Shaping a nanobody against an SRPBCC domain

The target is an SRPBCC domain-containing protein from Streptosporangiaceae, and the sequence used may be a single domain of it.

Target sequence: MRQLISTTDIAAPPEHVWGVLTDFSRYSEWNPMFTGAAGDLVPGGVLALRMPVTEGGRSMTSRTRVLEAEPGRRLSWRWRVVGSAVLQAVHEFDLRPAGGGTTLVQRETMVGALVPLLSPVIATYEKTFVRLSEALKARSEGEAGRGA

Starting nanobody (VHH): EVQLVESGGGLVQPGGSLRLSCAASGRSISELNMAWFRQAPGQEREFVAGILVDLNITLYADSVRGRFTNSRDNSKNTLYLQMNSLRAEDTAVYYCAATEDKSPYAPVLPEYMDYWGQGTLVTVSS

Backbone model:
């Protein structure tokens, strides 16, 4: 099992952060990990996520299953190849109220026999994982400043 | 049509070295995820080393990490496996394989490979 965790304080209310996080049509403007998303944002729904494969060029689409979609609170999805014994990843966003702002906890849990073999790929992915938290913070705070 | 031809197998003493070559034709190796697999008698094929061309990342099985080096020469359309510090357990038929599947996990799974070479035997014995 490999787990990535990022905790970030965002100076914007959870409802606003949720709005930024779930506005899939504007992902290409700010999101360093996903250039787009489409699908049903409900538990059990399918969410297709576009991710860059190379610098400045090609992307691939990963089909995921939404596990949780609680407005202003939690968004999570599961991606798997064959099954959890081979390779599975669960990606989670937890928006926790913190005064007038939000504490974001982003977590990714990876399990399966392929995880050790993919360590170099996971290491590359880890940088982008952290950048996603920072980008969500910056976008949410910028929009909240405009709205104030 | 992609064709893969391995060469460089042979008999070697423990601690020795060999370099395997996989000459590809029909497509540029710069367009394919490629890997080496091996199969000992009575065993399943197992992943040895792979290249993710779009990420420019090489993956290694734990059993060979630090001893084997996977590399490619695009001008010769050839994938190489440099095998150092060979052990008796490295005895196997070594296969070159390639896939058009761009998923980062595809080259570690034999069932995702589209093209296979014929294999080259490596025997490590005293």
């Amino acid at each position: 099992m490999r787990q990535l965790i990022s905790t970030t304080d965002i100076a914007a209310p959870p409802e606003h952060v949720w709005g930024v996080l779930t506005d899939f049509s504007r992902y290409s403007e700010w999101n360093p990990m996903f250039t787009g998303a489409a699908g049903d944002l409900v538990p059990g729904g399918v969410l297709a996520l576009r991710m860059p494969v190379t610098e400045g060029g090609r992307s691939m689409t990963s089909r995921t299953r939404v596990l949780e979609a609680e407005p202003g609170r939690r968004l999570s999805w599961r991606w798997r190849v064959v099954g959890s014994a081979v390779l599975q990843a669960v990606h989670e966003f937890d928006l926790r109220p913190a005064g007038g702002g939000t504490t974001l906890v982003q977590r990714e849990t990876m399990v399966g026999a392929l995880v050790p073999l993919l360590s170099p790929v996971i290491a590359t992915y880890e940088k982008t994982f952290v950048r996603l938290s920072e980008a969500l913070k910056a976008r949410s705070e910028g929009e909240a400043g405009r709205g104030a | 049509e992609v064709q893969l031809v391995e060469s460089g197998g042979g008999l070697v003493q423990p601690g020795g070295s060999l370099r395997l070559s996989c000459a590809a034709s029909g497509r540029s190796i710069s367009e394919l995820n490629m890997a080496w697999f091996r199969q000992a008698p009575g065993q399943e094929r197992e992943f040895v080393a792979g290249i993710l061309v779009d990420l420019n990342i090489t993956l290694y099985a734990d059993s060979v990490r630090g001893r084997f080096t996977n590399s490619r020469d695009n001008s010769k359309n050839t994938l190489y496996l440099q095998m150092n510090s060979l052990r008796a357990e490295d005895t196997a038929v070594y296969y070159c394989a390639a896939t058009e599947d761009k998923s980062p996990y595809a080259p570690v799974l034999p069932e995702y490979m589209d093209y296979w070479g014929q294999g080259t035997l490596v025997t490590v014995s005293s």

Residues are numbered sequentially along each chain, not by an antibody scheme. All structures here are computed, and every verdict on binding comes from a prediction rather than a measurement.

The starting design sits mostly on a hydrophobic surface. Along a helical stretch of the target, the binder's framework residue F47 rests on L117, its CDR2 residue I57 on P120 and V121, and nearby L59 on L118 and P120. From CDR3, P104 meets target V121, while V108 and L109 meet target L114. Binder Y105, also in CDR3, lies against W79, V81 and L87 on the target's strands. At a target loop, binder D54 in CDR2 touches V53 and T54 and forms a salt bridge with R58. That arginine also has the like-charged K102 of CDR3 close by.

Each round makes replacements in the binder and compares the result with the working design, the best one so far.

Round 1. The replacements I57M and L59W, both in CDR2, give a large predicted loss. The original isoleucine and leucine lie against the target helix around P120, whereas the variant cannot be placed reliably on the target. Methionine is longer and more flexible than isoleucine, and tryptophan much bulkier than leucine, so a poor fit is plausible, though neither can be singled out. The working design stays.

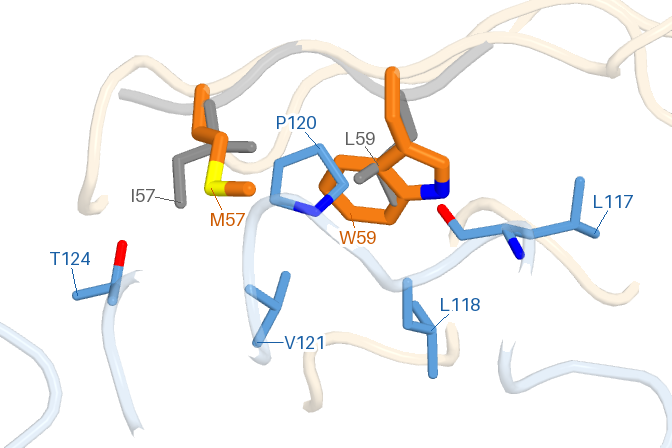
I57M and L59W are laid onto the earlier pose near target L118, P120 and V121, with old side chains in gray, new ones in orange and target residues in blue. Only one of the repeated predictions is pictured each time, with dashes for its possible hydrogen bonds; a bond that most other predictions lack is treated as absent in the text.

Round 2. With D54K in CDR2 and Y105K in CDR3, the design scores far below the working design. No dependable pose emerges, so we can reason only from the old contacts. One lysine puts a positive charge where aspartate paired with target R58. The other substitutes a charged chain for the ring lying on target W79, V81 and L87. Either could be costly, and both are dropped.

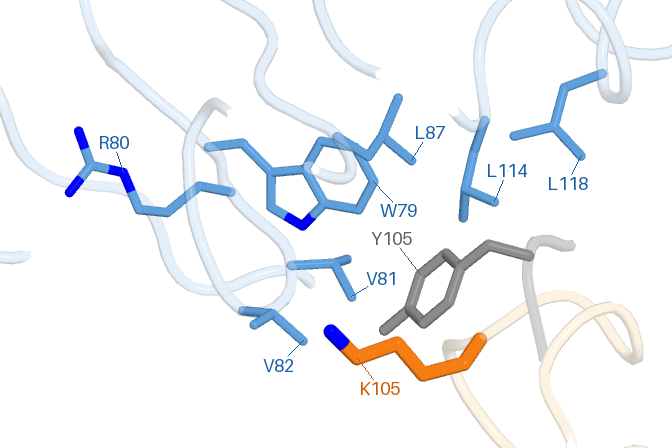
Y105K is laid onto the earlier pose among target W79, V81 and L87.

Round 3. D54I and L55R, neighbors in CDR2, come out about level in the prediction. Isoleucine keeps the contact with target V53 but gives up T54 and the salt bridge to R58. Binder L55 only grazed target V53 and V121, and the arginine only grazes T124. The salt bridge therefore seems dispensable in this setting, unless one replacement offsets the other. The working design is unchanged.

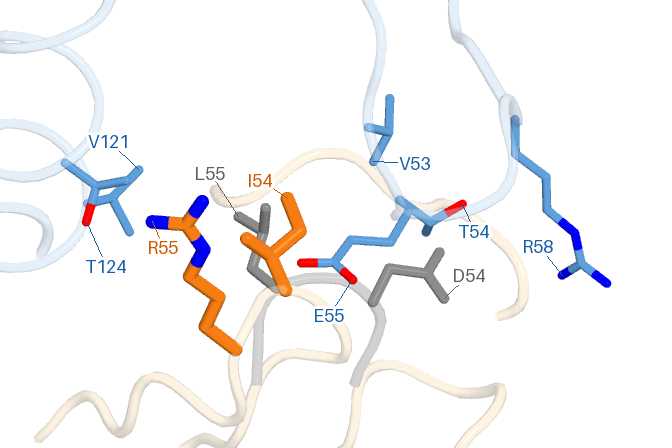
D54I and L55R are shown with target V53, T54, R58 and T124.

Round 4. The CDR3 pair V108L and E111S is expected to help. Valine reached only target L114, while the longer leucine lies against L114, L117 and L118, although binder F47 loses its contact with L117. Position 111 has no lasting contact as either glutamate or serine. Fuller coverage of the helix's leucines is the likeliest explanation, but removing a negative charge may also matter. Both replacements enter the working design.

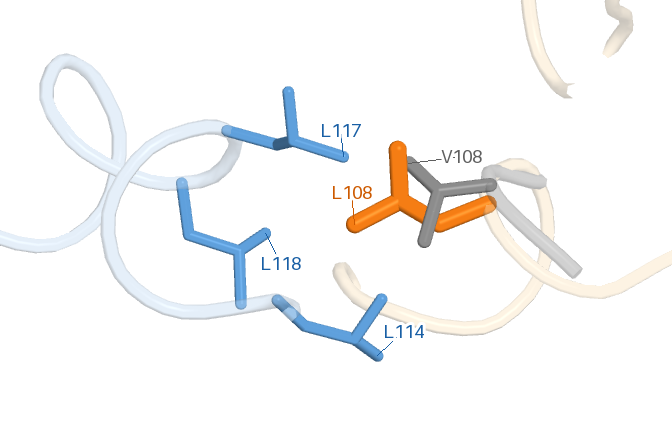
V108L is shown beside target L114, L117 and L118.

Round 5. Combining L52P in CDR2 with S103K in CDR3 puts the design far behind in the prediction. The original contacts are light, binder L52 with target V121 and binder S103 with target M60, yet the variant has no trustworthy pose. Proline may distort the CDR2 backbone, and lysine may be too long for the space serine occupies. The pair cannot be separated here, and neither is kept.

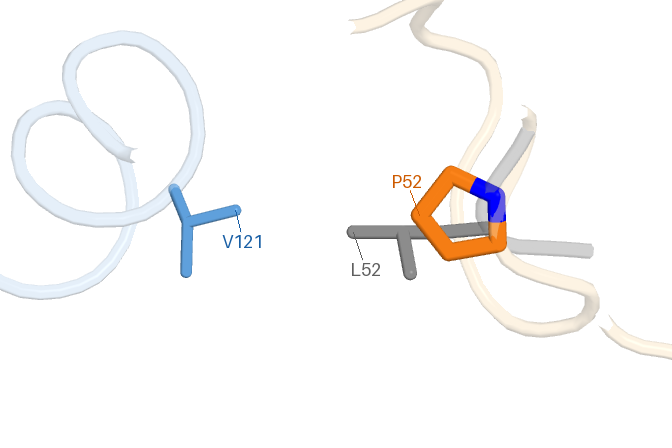
L52P is laid onto the earlier pose near target V121.

Round 6. A large predicted loss follows L59F in CDR2 with Y105R in CDR3. Binder L59 had rested on target P120, and Y105 on W79, V81 and L87. The variant's placement is too uncertain to read new contacts from. As in earlier rounds, an aromatic ring at 59 and a positive charge at 105 accompany the loss of a pose, which makes both suspect without isolating either. We keep the round 4 design.

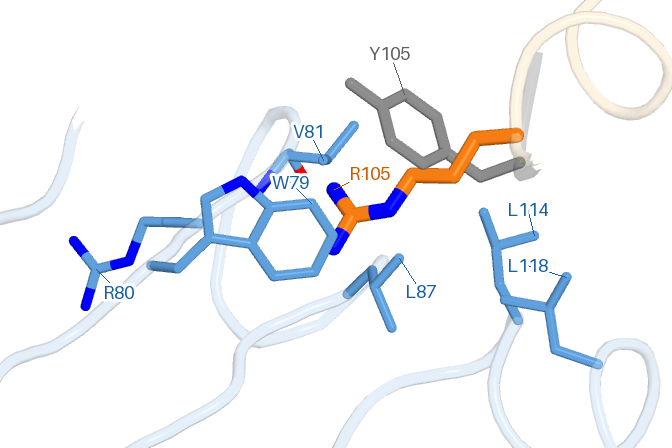
Y105R is laid onto the earlier pose near target W79, V81 and L87.

Round 7. The single replacement Y112F in CDR3 scores about the same as the working design. Both rings just brush target V81. The only chemical difference is the tyrosine hydroxyl, which appears to contribute little here. Tyrosine is retained.

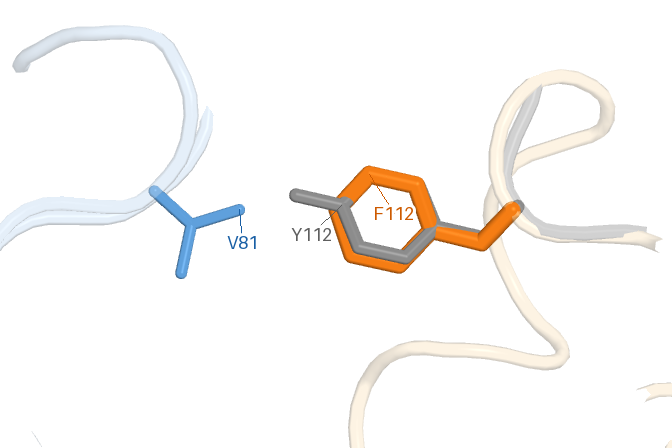
Y112F is shown next to target V81.

Round 8. L55Y in CDR2 together with L109V in CDR3 is expected to hurt badly. The tyrosine settles on target V53, which the leucine at 55 had only skimmed. Meanwhile, shortening residue 109 reduces its packing on target L114 to a glancing touch. That retreat from the helix may be the cause, although a cost from the bulky tyrosine cannot be excluded. Neither is carried forward.

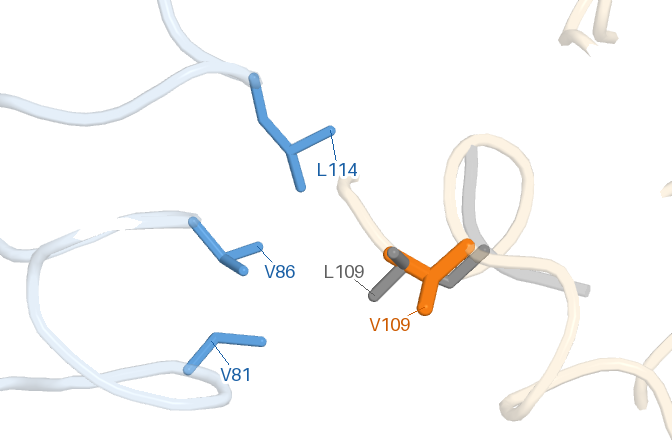
L109V is shown with target V81, V86 and L114.

Round 9. L59Y, made alone in CDR2, comes out far behind in the prediction. Leucine sat against target P120, and with tyrosine the model finds no convincing way to dock the binder. This time the effect belongs to one position. Since the variants carrying tryptophan and phenylalanine also lost their pose, we can infer that this spot on the helix suits a compact aliphatic side chain better than a ring. Leucine stays.

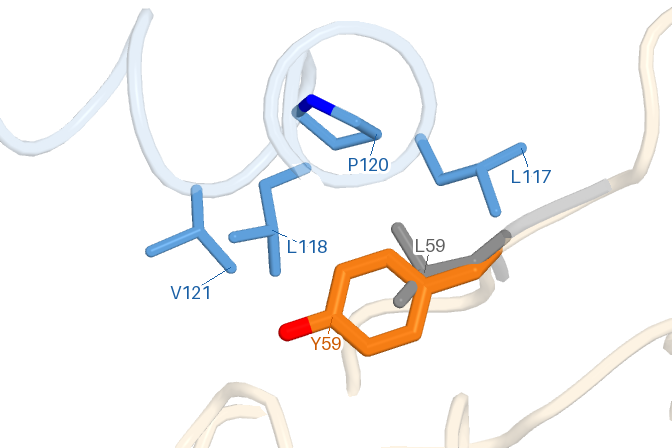
L59Y is laid onto the earlier pose beside target L117, L118, P120 and V121.

Round 10. Two CDR3 replacements, P104I and Y105W, score far below the working design. Isoleucine meets target V121 as proline did, and tryptophan meets W79, V81 and L87 as tyrosine did, so the contacts do not explain the drop. Perhaps proline holds the loop in shape, or the larger ring fits less comfortably. Both are discarded.

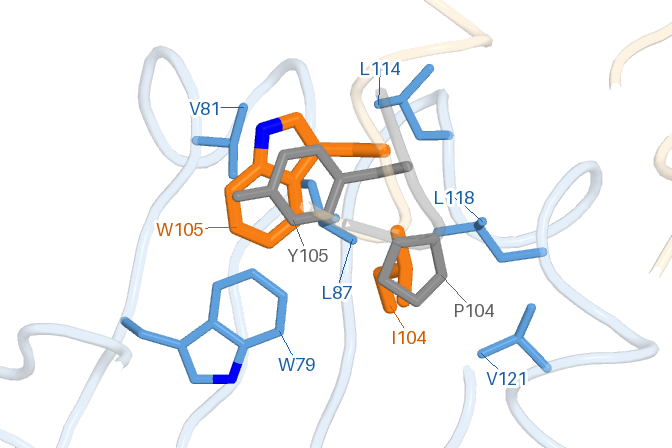
P104I and Y105W are shown with target W79, V81, L87 and V121.

Round 11. K102G in CDR3 brings a predicted gain. Lysine held its positive charge near target R58, whereas glycine has no side chain and only lightly touches V53 and R58. Binder L55 now also rests against target V53 and T54. Relief of charge repulsion is a reasonable inference, perhaps allowing CDR2 to sit more closely on this loop. Glycine joins the working design.

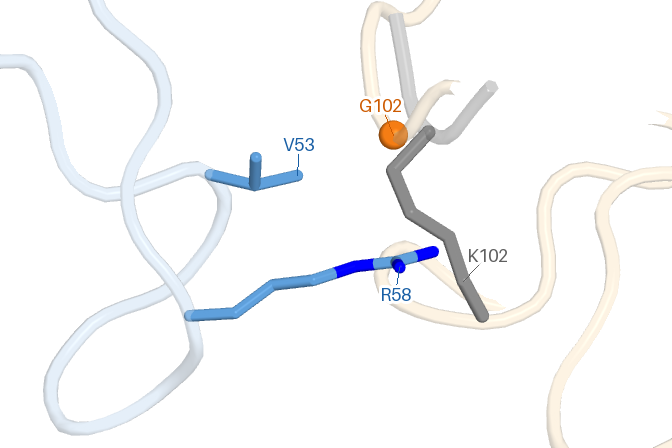
K102G is shown near target V53 and R58.

Round 12. On its own, S103I in CDR3 is expected to hurt severely. Serine makes slight contact with target M60, and the isoleucine variant has no reliable pose. A hydrophobic residue beside methionine might look attractive, but neither isoleucine here nor lysine in round 5 is accommodated. The position probably needs a small side chain, or serine's hydroxyl may support the loop. Serine remains.

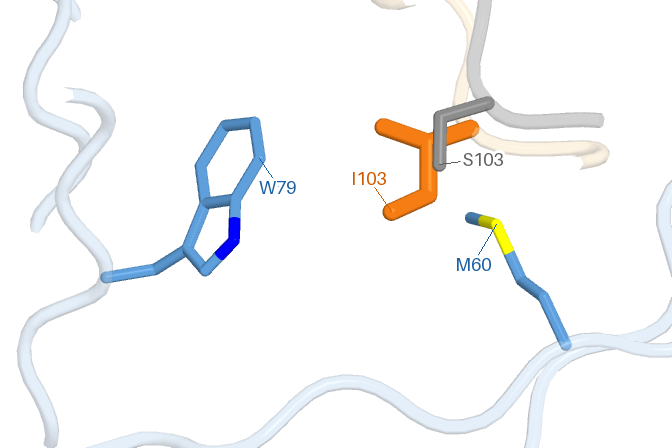
S103I is laid onto the earlier pose beside target M60 and W79.

Round 13. Pairing D54L in CDR2 with L108Q in CDR3 produces a large predicted loss. The binder shifts, and residue 54 trades its salt bridge with target R58 for contact with M51 and M60, while still touching V53. Polar glutamine only skims target L87, L114 and L118, where leucine had covered L114, L117 and L118. Binder S30 gains a hydrogen bond to target R58, and binder L52 and V53 find new packing, but L55 loses its hold on the target loop and P104 on target V121. Because round 3 tolerated a hydrophobic residue at 54, the glutamine is the stronger suspect, though it is not tested alone. The round 11 design stands.

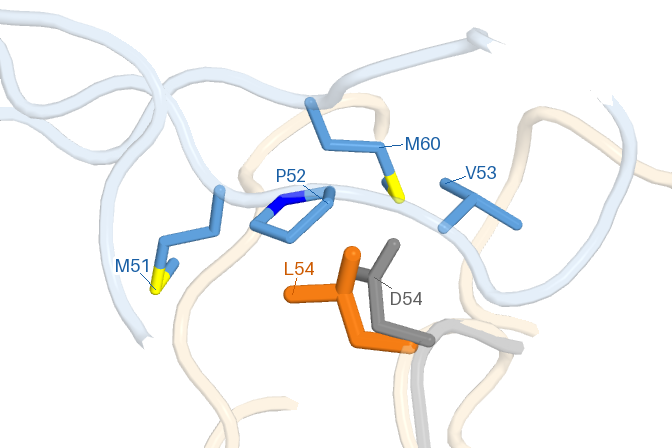
D54L is shown with target M51, V53 and M60, with the old binder laid onto the new pose.

Round 14. The CDR2 replacements L55N and I57V come out behind in the prediction. Leucine had lain against target V53, T54 and V121, while asparagine just reaches T54. Valine at 57 keeps the contacts with target P120 and V121. The pose moves, so that binder E31 takes over the salt bridge to target R58 from D54, and binder F47 returns to target L117. Lost packing at 55 may contribute, but arginine was tolerated there in round 3, and the shorter valine could share the cost. Neither is adopted.

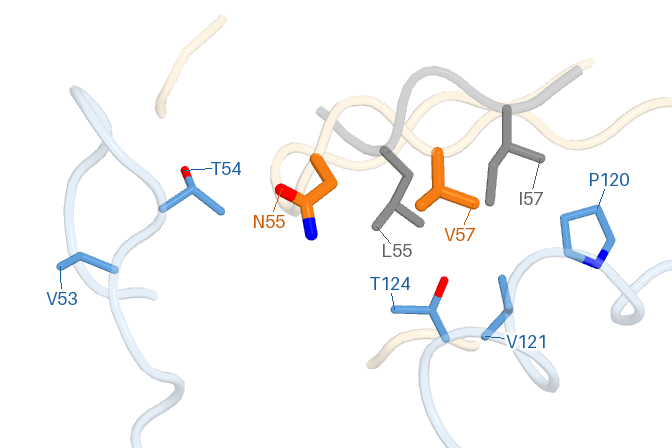
L55N and I57V are shown with target V53, T54, P120 and V121.

Round 15. With G102P and M113I, both in CDR3, the design scores far above the working design. Proline presses against target R58, which glycine had hardly touched. Binder D54 no longer packs against that arginine but keeps its salt bridge. Position 113 has no steady target contact before or after. Proline plausibly adds an uncharged surface and stiffens the loop, though an indirect effect of isoleucine cannot be ruled out. Both are kept.

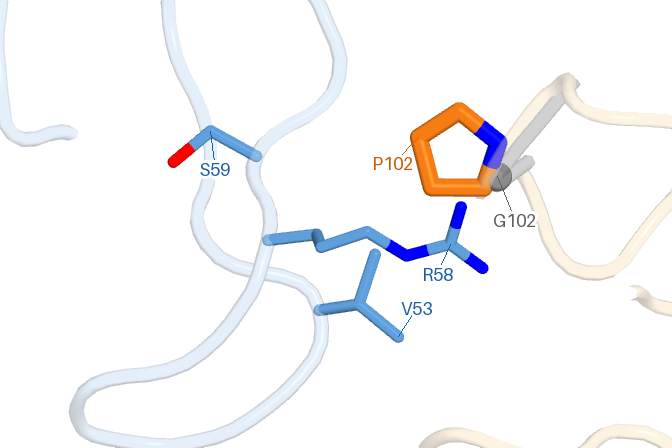
G102P is shown with target V53, R58 and S59.

The round 15 design is the best overall. It differs from the start by K102P, V108L, E111S and M113I, is predicted to bind far better, and has a confidently modelled interface.

Final sequence: EVQLVESGGGLVQPGGSLRLSCAASGRSISELNMAWFRQAPGQEREFVAGILVDLNITLYADSVRGRFTNSRDNSKNTLYLQMNSLRAEDTAVYYCAATEDPSPYAPLLPSYIDYWGQGTLVTVSS

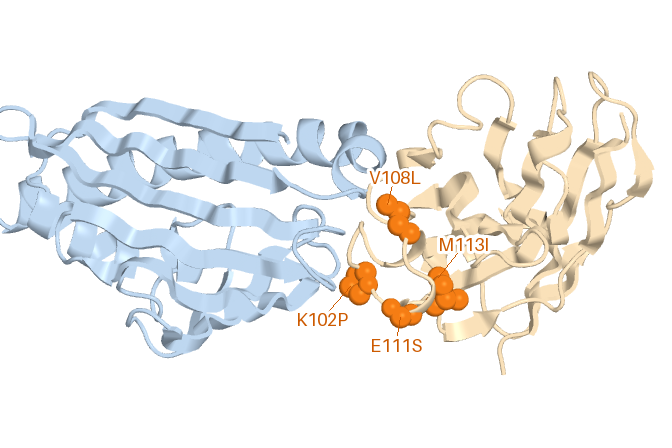
The whole final complex shows the target in pale blue and the binder in pale orange, with side chains that differ from the start as orange spheres.

What does this target want from a binder? Along its helical stretch, the predictions favor aliphatic side chains of well-matched size. Binder L108 covers target L114, L117 and L118, with L109 also on L114, while binder I57, L59 and P104 cover target P120 and V121. On the target's strands, the favored arrangement has binder Y105 against M60, W79, V81 and L87, and the small S103 against M60. Binder Y112 rests on target V81, where phenylalanine did about as well in an earlier design.

At the target loop, the predictions favor an uncharged residue at binder position 102, with proline in the best design. Target R58 also makes a hydrogen bond to the backbone of binder E100 and a salt bridge with binder D54, although that bridge may be optional. Binder L55 links target V53 and T54 to V121 on the helix.

The clearest things to avoid, on these predictions, are lysine at 102, an aromatic ring at 59 and a bulkier residue at 103. Paired replacements also caution, less conclusively, against positive charge or tryptophan at 105, giving up proline at 104, a polar residue at 108 and a shorter one at 109.